Antibody recognition of the OTU domain of an Arabidopsis deubiquitinase

The target was the OTU domain of OVARIAN TUMOR DOMAIN-containing deubiquitinating enzyme 12 from Arabidopsis thaliana.

Target sequence: LCELKVSGDGNCQFRALSDQLYRSPEYHKQVRREVVKQLKECRSMYESYVPMKYKRYYKKMGKFGEWGDHITLQAAADRFAAKICLLTSFRDTCFIEIIPQYQAPKGVLWLSFWSEVHYNSLYDI

Starting antibody Fv, with heavy (HC) and light (LC) chains each numbered sequentially: VH: EVQLVQSGAEVKKPGASVKVSCKASGYTLTSFTMHWVRQAPGQGLEWIGYIIPKFRYATYARKFQGRVTMTADTSTSTVYMELSSLRSEDTAVYYCARVSKYIPYVLGYWGQGTLVTVSS VL: DVQVTQSPSSLSASVGDRVTITCRSSQSLTDDDGDNFLSWYLHKPGKAPQLLIYEASNRASGVPDRFSGSGSGTDFTLTISSLQPEDFATYYCQQGYDTRWTFGQGTKVEIK

Folding the sequences together gives this model.
Amino acid sequence: LCELKVSGDGNCQFRALSDQLYRSPEYHKQVRREVVKQLKECRSMYESYVPMKYKRYYKKMGKFGEWGDHITLQAAADRFAAKICLLTSFRDTCFIEIIPQYQAPKGVLWLSFWSEVHYNSLYDI
Amino acid sequence: EVQLVQSGAEVKKPGASVKVSCKASGYTLTSFTMHWVRQAPGQGLEWIGYIIPKFRYATYARKFQGRVTMTADTSTSTVYMELSSLRSEDTAVYYCARVSKYIPYVLGYWGQGTLVTVSS
Amino acid sequence: DVQVTQSPSSLSASVGDRVTITCRSSQSLTDDDGDNFLSWYLHKPGKAPQLLIYEASNRASGVPDRFSGSGSGTDFTLTISSLQPEDFATYYCQQGYDTRWTFGQGTKVEIK
């Protein structure tokens, strides 16, 4: 696998998703908006897993530059009907699959996950 | 009846690792987050972080970043917390705790605690 | 991260006394809807902690009426109106405003 590195700012998860979805990291703002829309419209799928008030959570995630987390990845998988495969640097969990909760996946998105915060896009060689 | 049953006390040398288990019963493990909190002798409660067993995702307090790993085994309804590079100041009682049903930012259910002693 | 600091660190009191413990936060724990994300726990040696108060002022199930909480913004108070023998313990505040939590350092309530 080959890694496309994206900017190490608070948008990196959404840049990596944008690159996998649209072959360019430049649409990360649109991806973030779609993910937040999923969080708002399908609240019951996520709210019990967020250890803060849910409305404050999705408003926070709507701000450009805010770091994505695993809930935003799950919402992306659900929104885009895509399986997200993460390669991580952790010994115990080097491979993670995030599967749409209520749809069969229509595609696969490949990301790497570094230092517990940074995401990049992955390609087959 | 929600119950959280933790593994027994452990004695470790500095530099070793410890893995504490927390077996959940009375609910479906994947429905709620599980937190870990410790108390060293003579000290207050200290939040370590949480895991979302459904998504196998964890968030850690900044102090523990890089030394702690939380995992879940849904087939056994068990959550694990592993702390590496142990130091004497890691001697503490470690608790797992589940959030309250409708209030995901408070801890309503607690395990019995696991004493971890780090000594040479 | 949001820090919370309790006062006093310890106190001595007699059965029947009114006890007040304060918790101060480094930032407001009150949201736009007026909800407060500050909780109180009781902890006795050899036992697991127990939730007493959530959202600043709501008693958890089974918690006696003598326990009450108040406050907003950065300042919160736990009051025990008439201290009972079983109330000698350490009390902790906890902020749940963001996904990373913190506990106060604790207030030990001892028998005089």

All structures and binding outcomes described here were predicted by computation, and none came from an experiment.

The first design, LC T99F, was predicted to bind far more weakly than the starting antibody, which remained the template for further mutation. LC Thr99 had rested against target Pro51 and Met52, but with phenylalanine the complex could not be modelled reliably. The site probably lacked room for an aromatic ring.

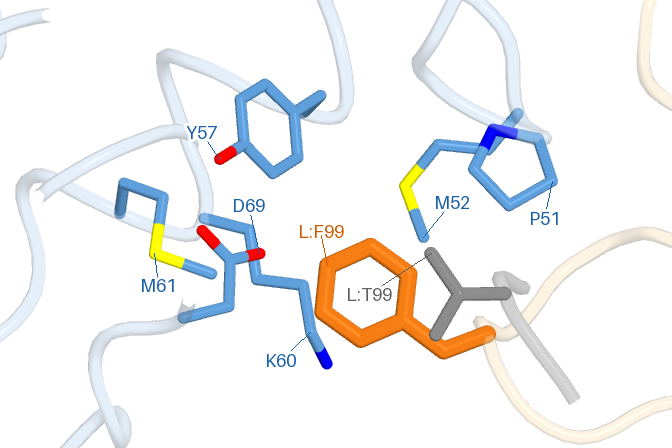
LC T99F is shown with target Pro51, Met52 and nearby residues, with the old side chain in gray, the new one in orange and the target residues in blue. In every panel, a dashed line is a polar contact in that particular model; the text goes by what most predictions agree on, which may be fewer bonds.

With HC Y57H, predicted binding weakened. Histidine kept the tyrosine's packing against target His70 and added a hydrogen bond to it. Elsewhere, HC Pro104 met target Val50, while HC Gln65 lost its hydrogen bond to target Glu116. The new polar contact may have been a poor exchange for the larger ring, and the mutation was dropped.

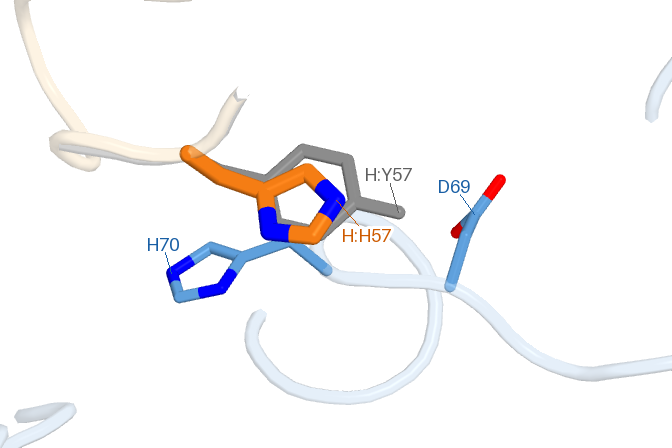
HC Y57H is shown beside target Asp69 and His70.

HC Y105W left predicted binding essentially unchanged and was not kept. Tryptophan lay against target Met52 and Lys53 as tyrosine had, suggesting that either ring could cover this surface. HC Tyr57 gained hydrogen bonds to the backbone of target His70 and Ile71, while the bond from HC Gln65 to target Glu116 disappeared.

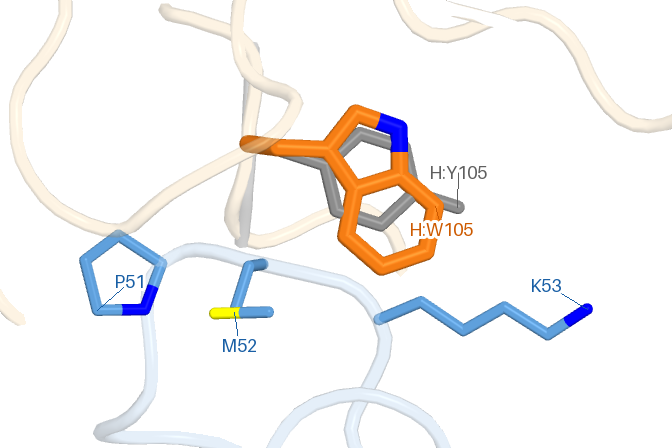
HC Y105W is shown with target Pro51, Met52 and Lys53.

The double mutation LC D35Y+W101Y was predicted to bind much more weakly and was discarded. In the template, LC Asp35 formed a salt bridge with target Lys53, and LC Trp101 lay against target Pro51 and hydrogen-bonded to its backbone. No dependable structure emerged for the mutant, and disruption at either site, or both, could have been responsible.

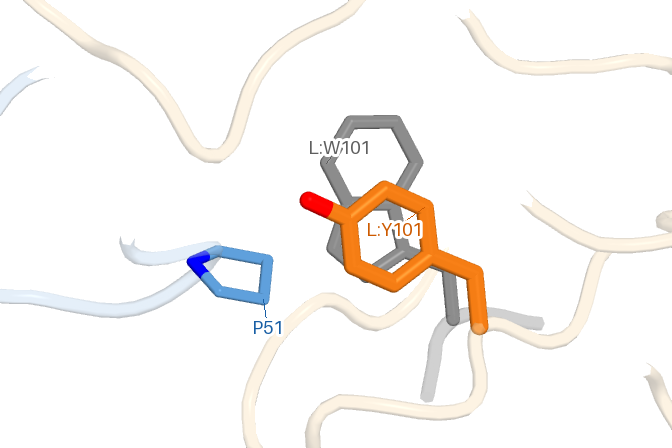
LC W101Y is shown next to target Pro51.

LC Y97W was predicted to bind slightly more tightly and became the template. Both residues packed against Arg56, on a target helix, and made a backbone hydrogen bond with it. The broader indole may have offered arginine a better surface, although the unchanged contacts did not establish this.

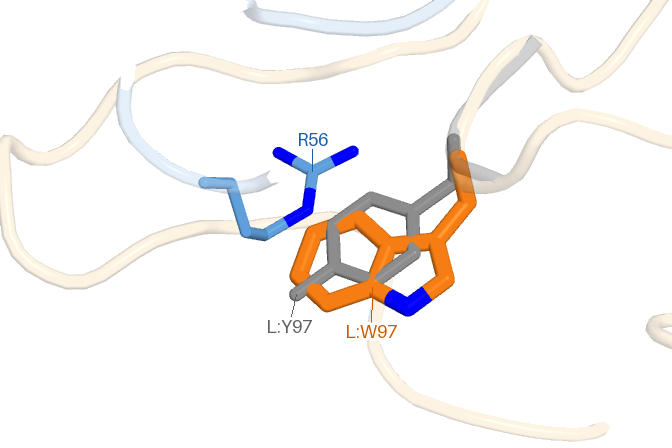
LC Y97W is shown with target Arg56.

Adding HC I52V + LC T99A made no appreciable difference to predicted binding, so the template stood. HC Val52 still touched target Tyr49 but not Ile71, and LC Ala99 retained target Pro51 but not Met52. New contacts from HC Phe55 to target His70 and from HC Tyr57 to target Asp69 may have offset these losses and that of the HC Gln65 hydrogen bond.

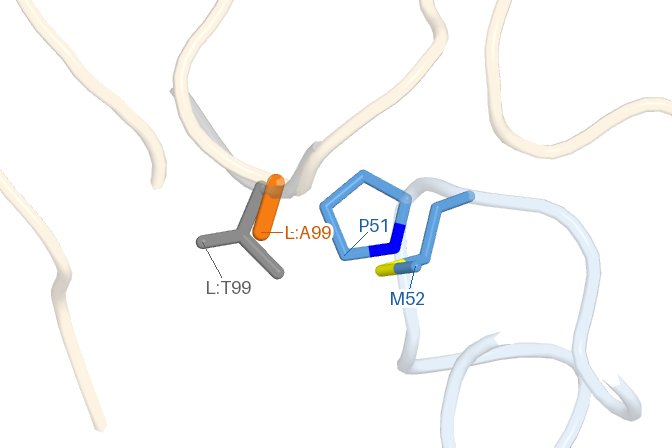
LC T99A is shown beside target Pro51 and Met52.

The design HC V106I + LC T99A was predicted to bind more weakly and was set aside. Neither residue at HC position 106 made lasting contact with the target, and LC Ala99 only grazed target Pro51 and Met52. Contacts shifted elsewhere too: HC Pro104 reached target Ser48, while HC Thr33 left target Tyr49 and HC Phe55 left target Ile71 and Gln101. Because the alanine had been tolerated in the preceding pair, an indirect effect of the isoleucine was plausible but unproven.

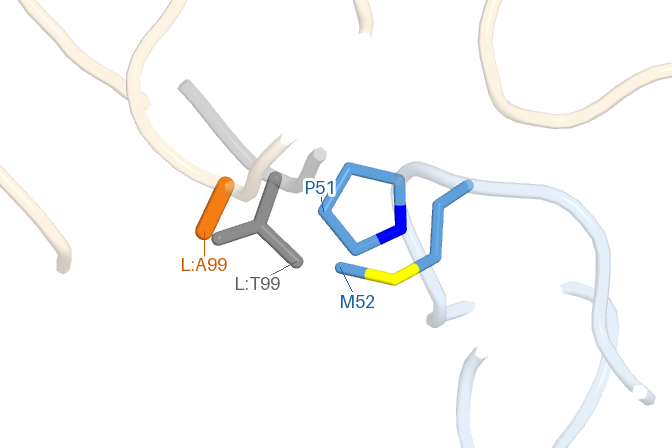
LC T99A is drawn with Pro51 and Met52 of the target.

Weaker binding was predicted for HC Y57N + LC W101Y, which was not retained. HC Asn57 kept contact with target His70 and added a hydrogen bond, while LC Tyr101 reproduced the tryptophan's packing and backbone hydrogen bond at target Pro51. HC Gly66 and HC Thr69 also gained hydrogen bonds to target Arg91. The contacts therefore did not explain the decline, although both mutations removed aromatic surface.

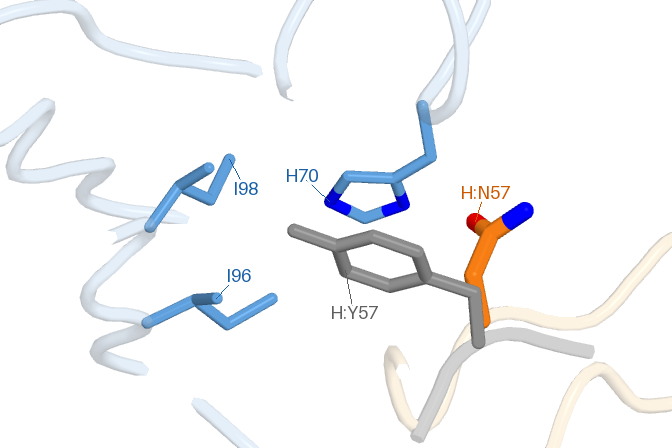
HC Y57N is shown with target His70, Ile96 and Ile98.

LC D31W greatly weakened predicted binding and was rejected. The aspartate, part of an acidic stretch in CDR-L1, had formed a salt bridge with target Lys53, whereas the mutant could not be placed on the target with any certainty. Loss of charge, added bulk or both probably made tryptophan a poor match for this basic patch.

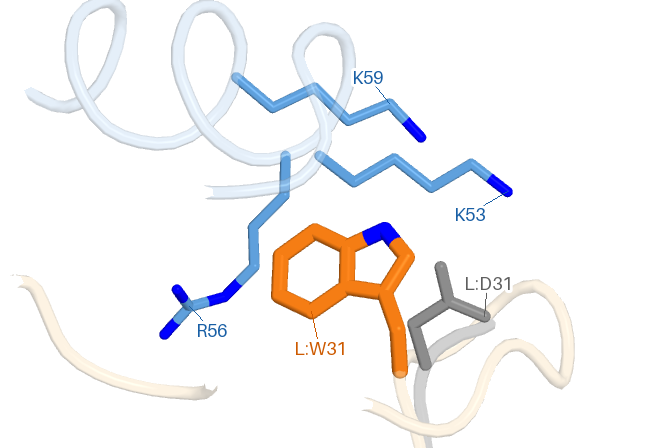
LC D31W is shown with target Lys53, Arg56 and Lys59.

For LC F37L+T99A, the prediction was slightly tighter binding, and both mutations entered the template. LC Leu37 kept the phenylalanine's contact with target Lys53 but released Arg56, and LC Ala99 touched target Pro51 but no longer Met52. Target Arg56 now packed against LC Asp31 and formed a salt bridge with LC Asp98. LC Asp32 paired with target Lys59, although LC Asp33 lost its bridge to target Lys53. Smaller side chains may have let the charged surfaces settle together, but neither mutation could be credited alone.

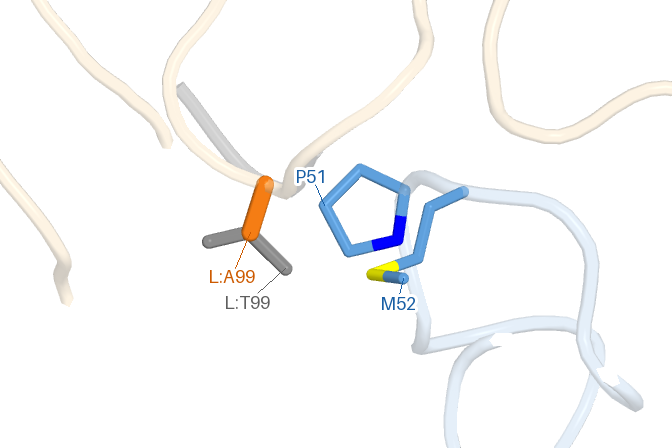
Target Pro51 and Met52 are shown alongside LC T99A.

HC T30I + LC L37Y was predicted to bind more weakly than this template and was not adopted. HC position 30 kept its backbone hydrogen bond to target Tyr49. LC Tyr37 reached further than leucine, touching target Met52, Lys53 and Arg56 and hydrogen-bonding to the Lys53 backbone. Despite these and other gains, HC Thr33, HC Tyr50 and HC Ile52 lost their packing against target Tyr49, Pro51 and Ile71, respectively. The tyrosine may have shifted the antibody at the heavy chain's expense, though HC Ile30 could also have contributed.

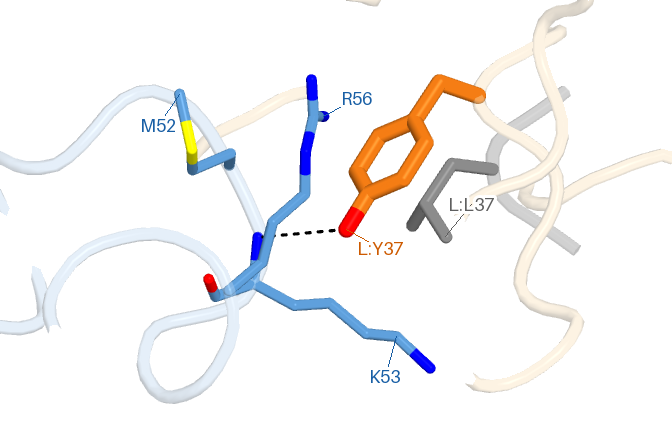
LC L37Y is shown with target Met52, Lys53 and Arg56.

Predicted binding stayed about the same with HC K54A, and the template kept its lysine. Alanine still packed against target Tyr49, which suggested that the long, charged end of the lysine added little.

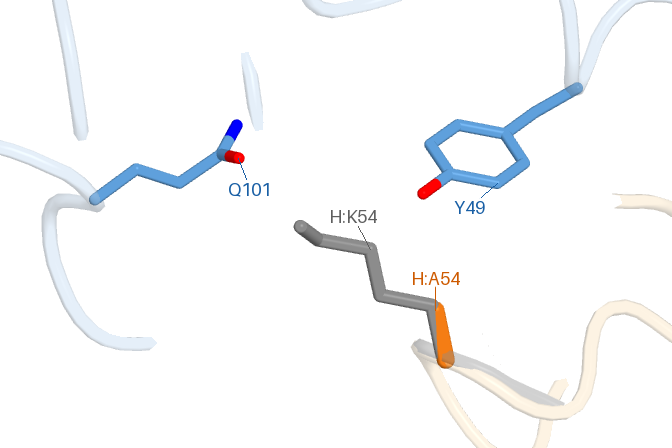
HC K54A is shown near target Tyr49 and Gln101.

HC Y102G tightened predicted binding slightly and was carried forward. Neither tyrosine nor glycine at this CDR-H3 position engaged the target consistently, so direct contacts offered no explanation. Glycine may have allowed the loop a more favorable conformation.

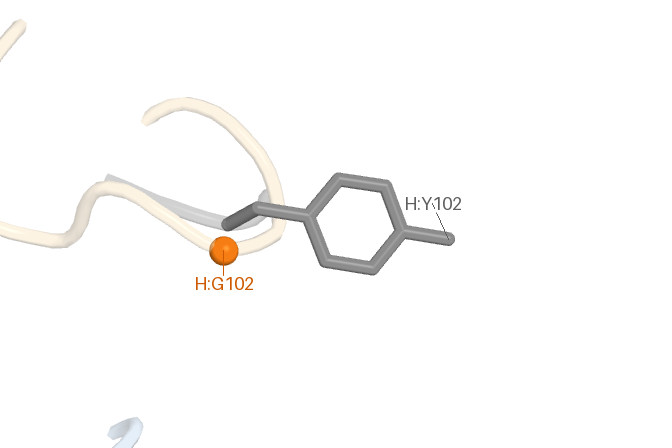
HC Y102G is shown with no target residue close enough to be drawn.

On its own, HC I52V was predicted to bind a little more tightly and was incorporated. In this template the isoleucine packed only against target Tyr49, a contact that valine preserved, while HC Pro104 lost its contacts with target Ser48 and Val50. The shorter side chain appeared sufficient, but these changes did not account for the gain.

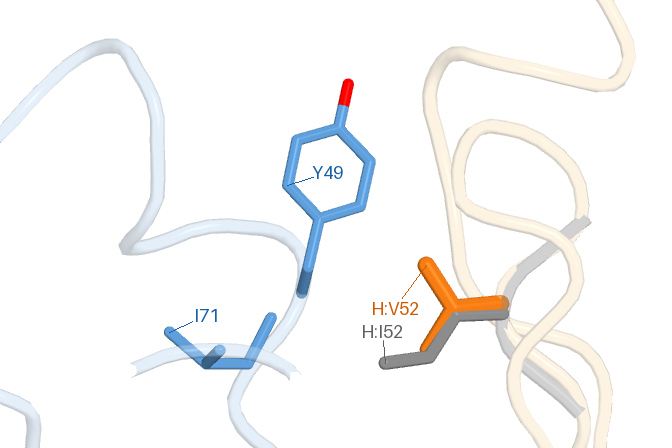
HC I52V is shown with target Tyr49 and Ile71.

This last design was the best overall, combining HC I52V+Y102G with LC F37L+Y97W+T99A. Although each accepted step was slight, the result was predicted to bind far more tightly than the starting antibody, and its interface was modelled with confidence.

Final sequence: VH: EVQLVQSGAEVKKPGASVKVSCKASGYTLTSFTMHWVRQAPGQGLEWIGYIVPKFRYATYARKFQGRVTMTADTSTSTVYMELSSLRSEDTAVYYCARVSKGIPYVLGYWGQGTLVTVSS VL: DVQVTQSPSSLSASVGDRVTITCRSSQSLTDDDGDNLLSWYLHKPGKAPQLLIYEASNRASGVPDRFSGSGSGTDFTLTISSLQPEDFATYYCQQGWDARWTFGQGTKVEIK

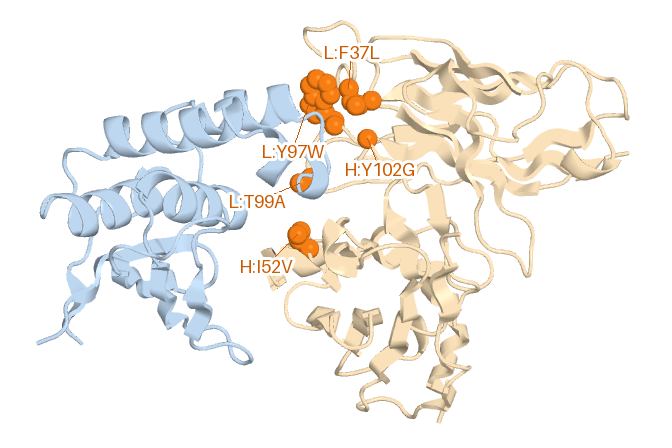
The final complex is shown with the target in pale blue, the antibody in pale orange and the side chains that differ from the start as orange spheres.

Taken together, the predictions favored an acidic light chain facing the target's basic patch. LC Asp31 and LC Asp35 paired with target Lys53, LC Asp33 with target Lys55, LC Asp98 with target Arg56, and LC Asp32 with target Lys59. They also favored aromatic cover: LC Trp97 on target Arg56, LC Trp101 and HC Tyr50 on target Pro51, and tyrosine or tryptophan at HC position 105 on target Met52 and Lys53. HC Tyr57 covered target His70, while HC Phe55 joined HC Thr33, HC Val52 and the backbone of HC Thr30 around target Tyr49.

Between these anchors, the predictions favored modest side chains, namely valine at HC 52, glycine at HC 102, and leucine at LC 37 together with alanine at LC 99. They disfavored a bulky ring at LC 99 and designs that replaced LC Asp31 or LC Asp35 with aromatics or shrank HC Tyr57 or LC Trp101, although LC 35 and LC 101 were changed only in double mutants. An added hydrogen bond was not in itself a sign of tighter predicted binding.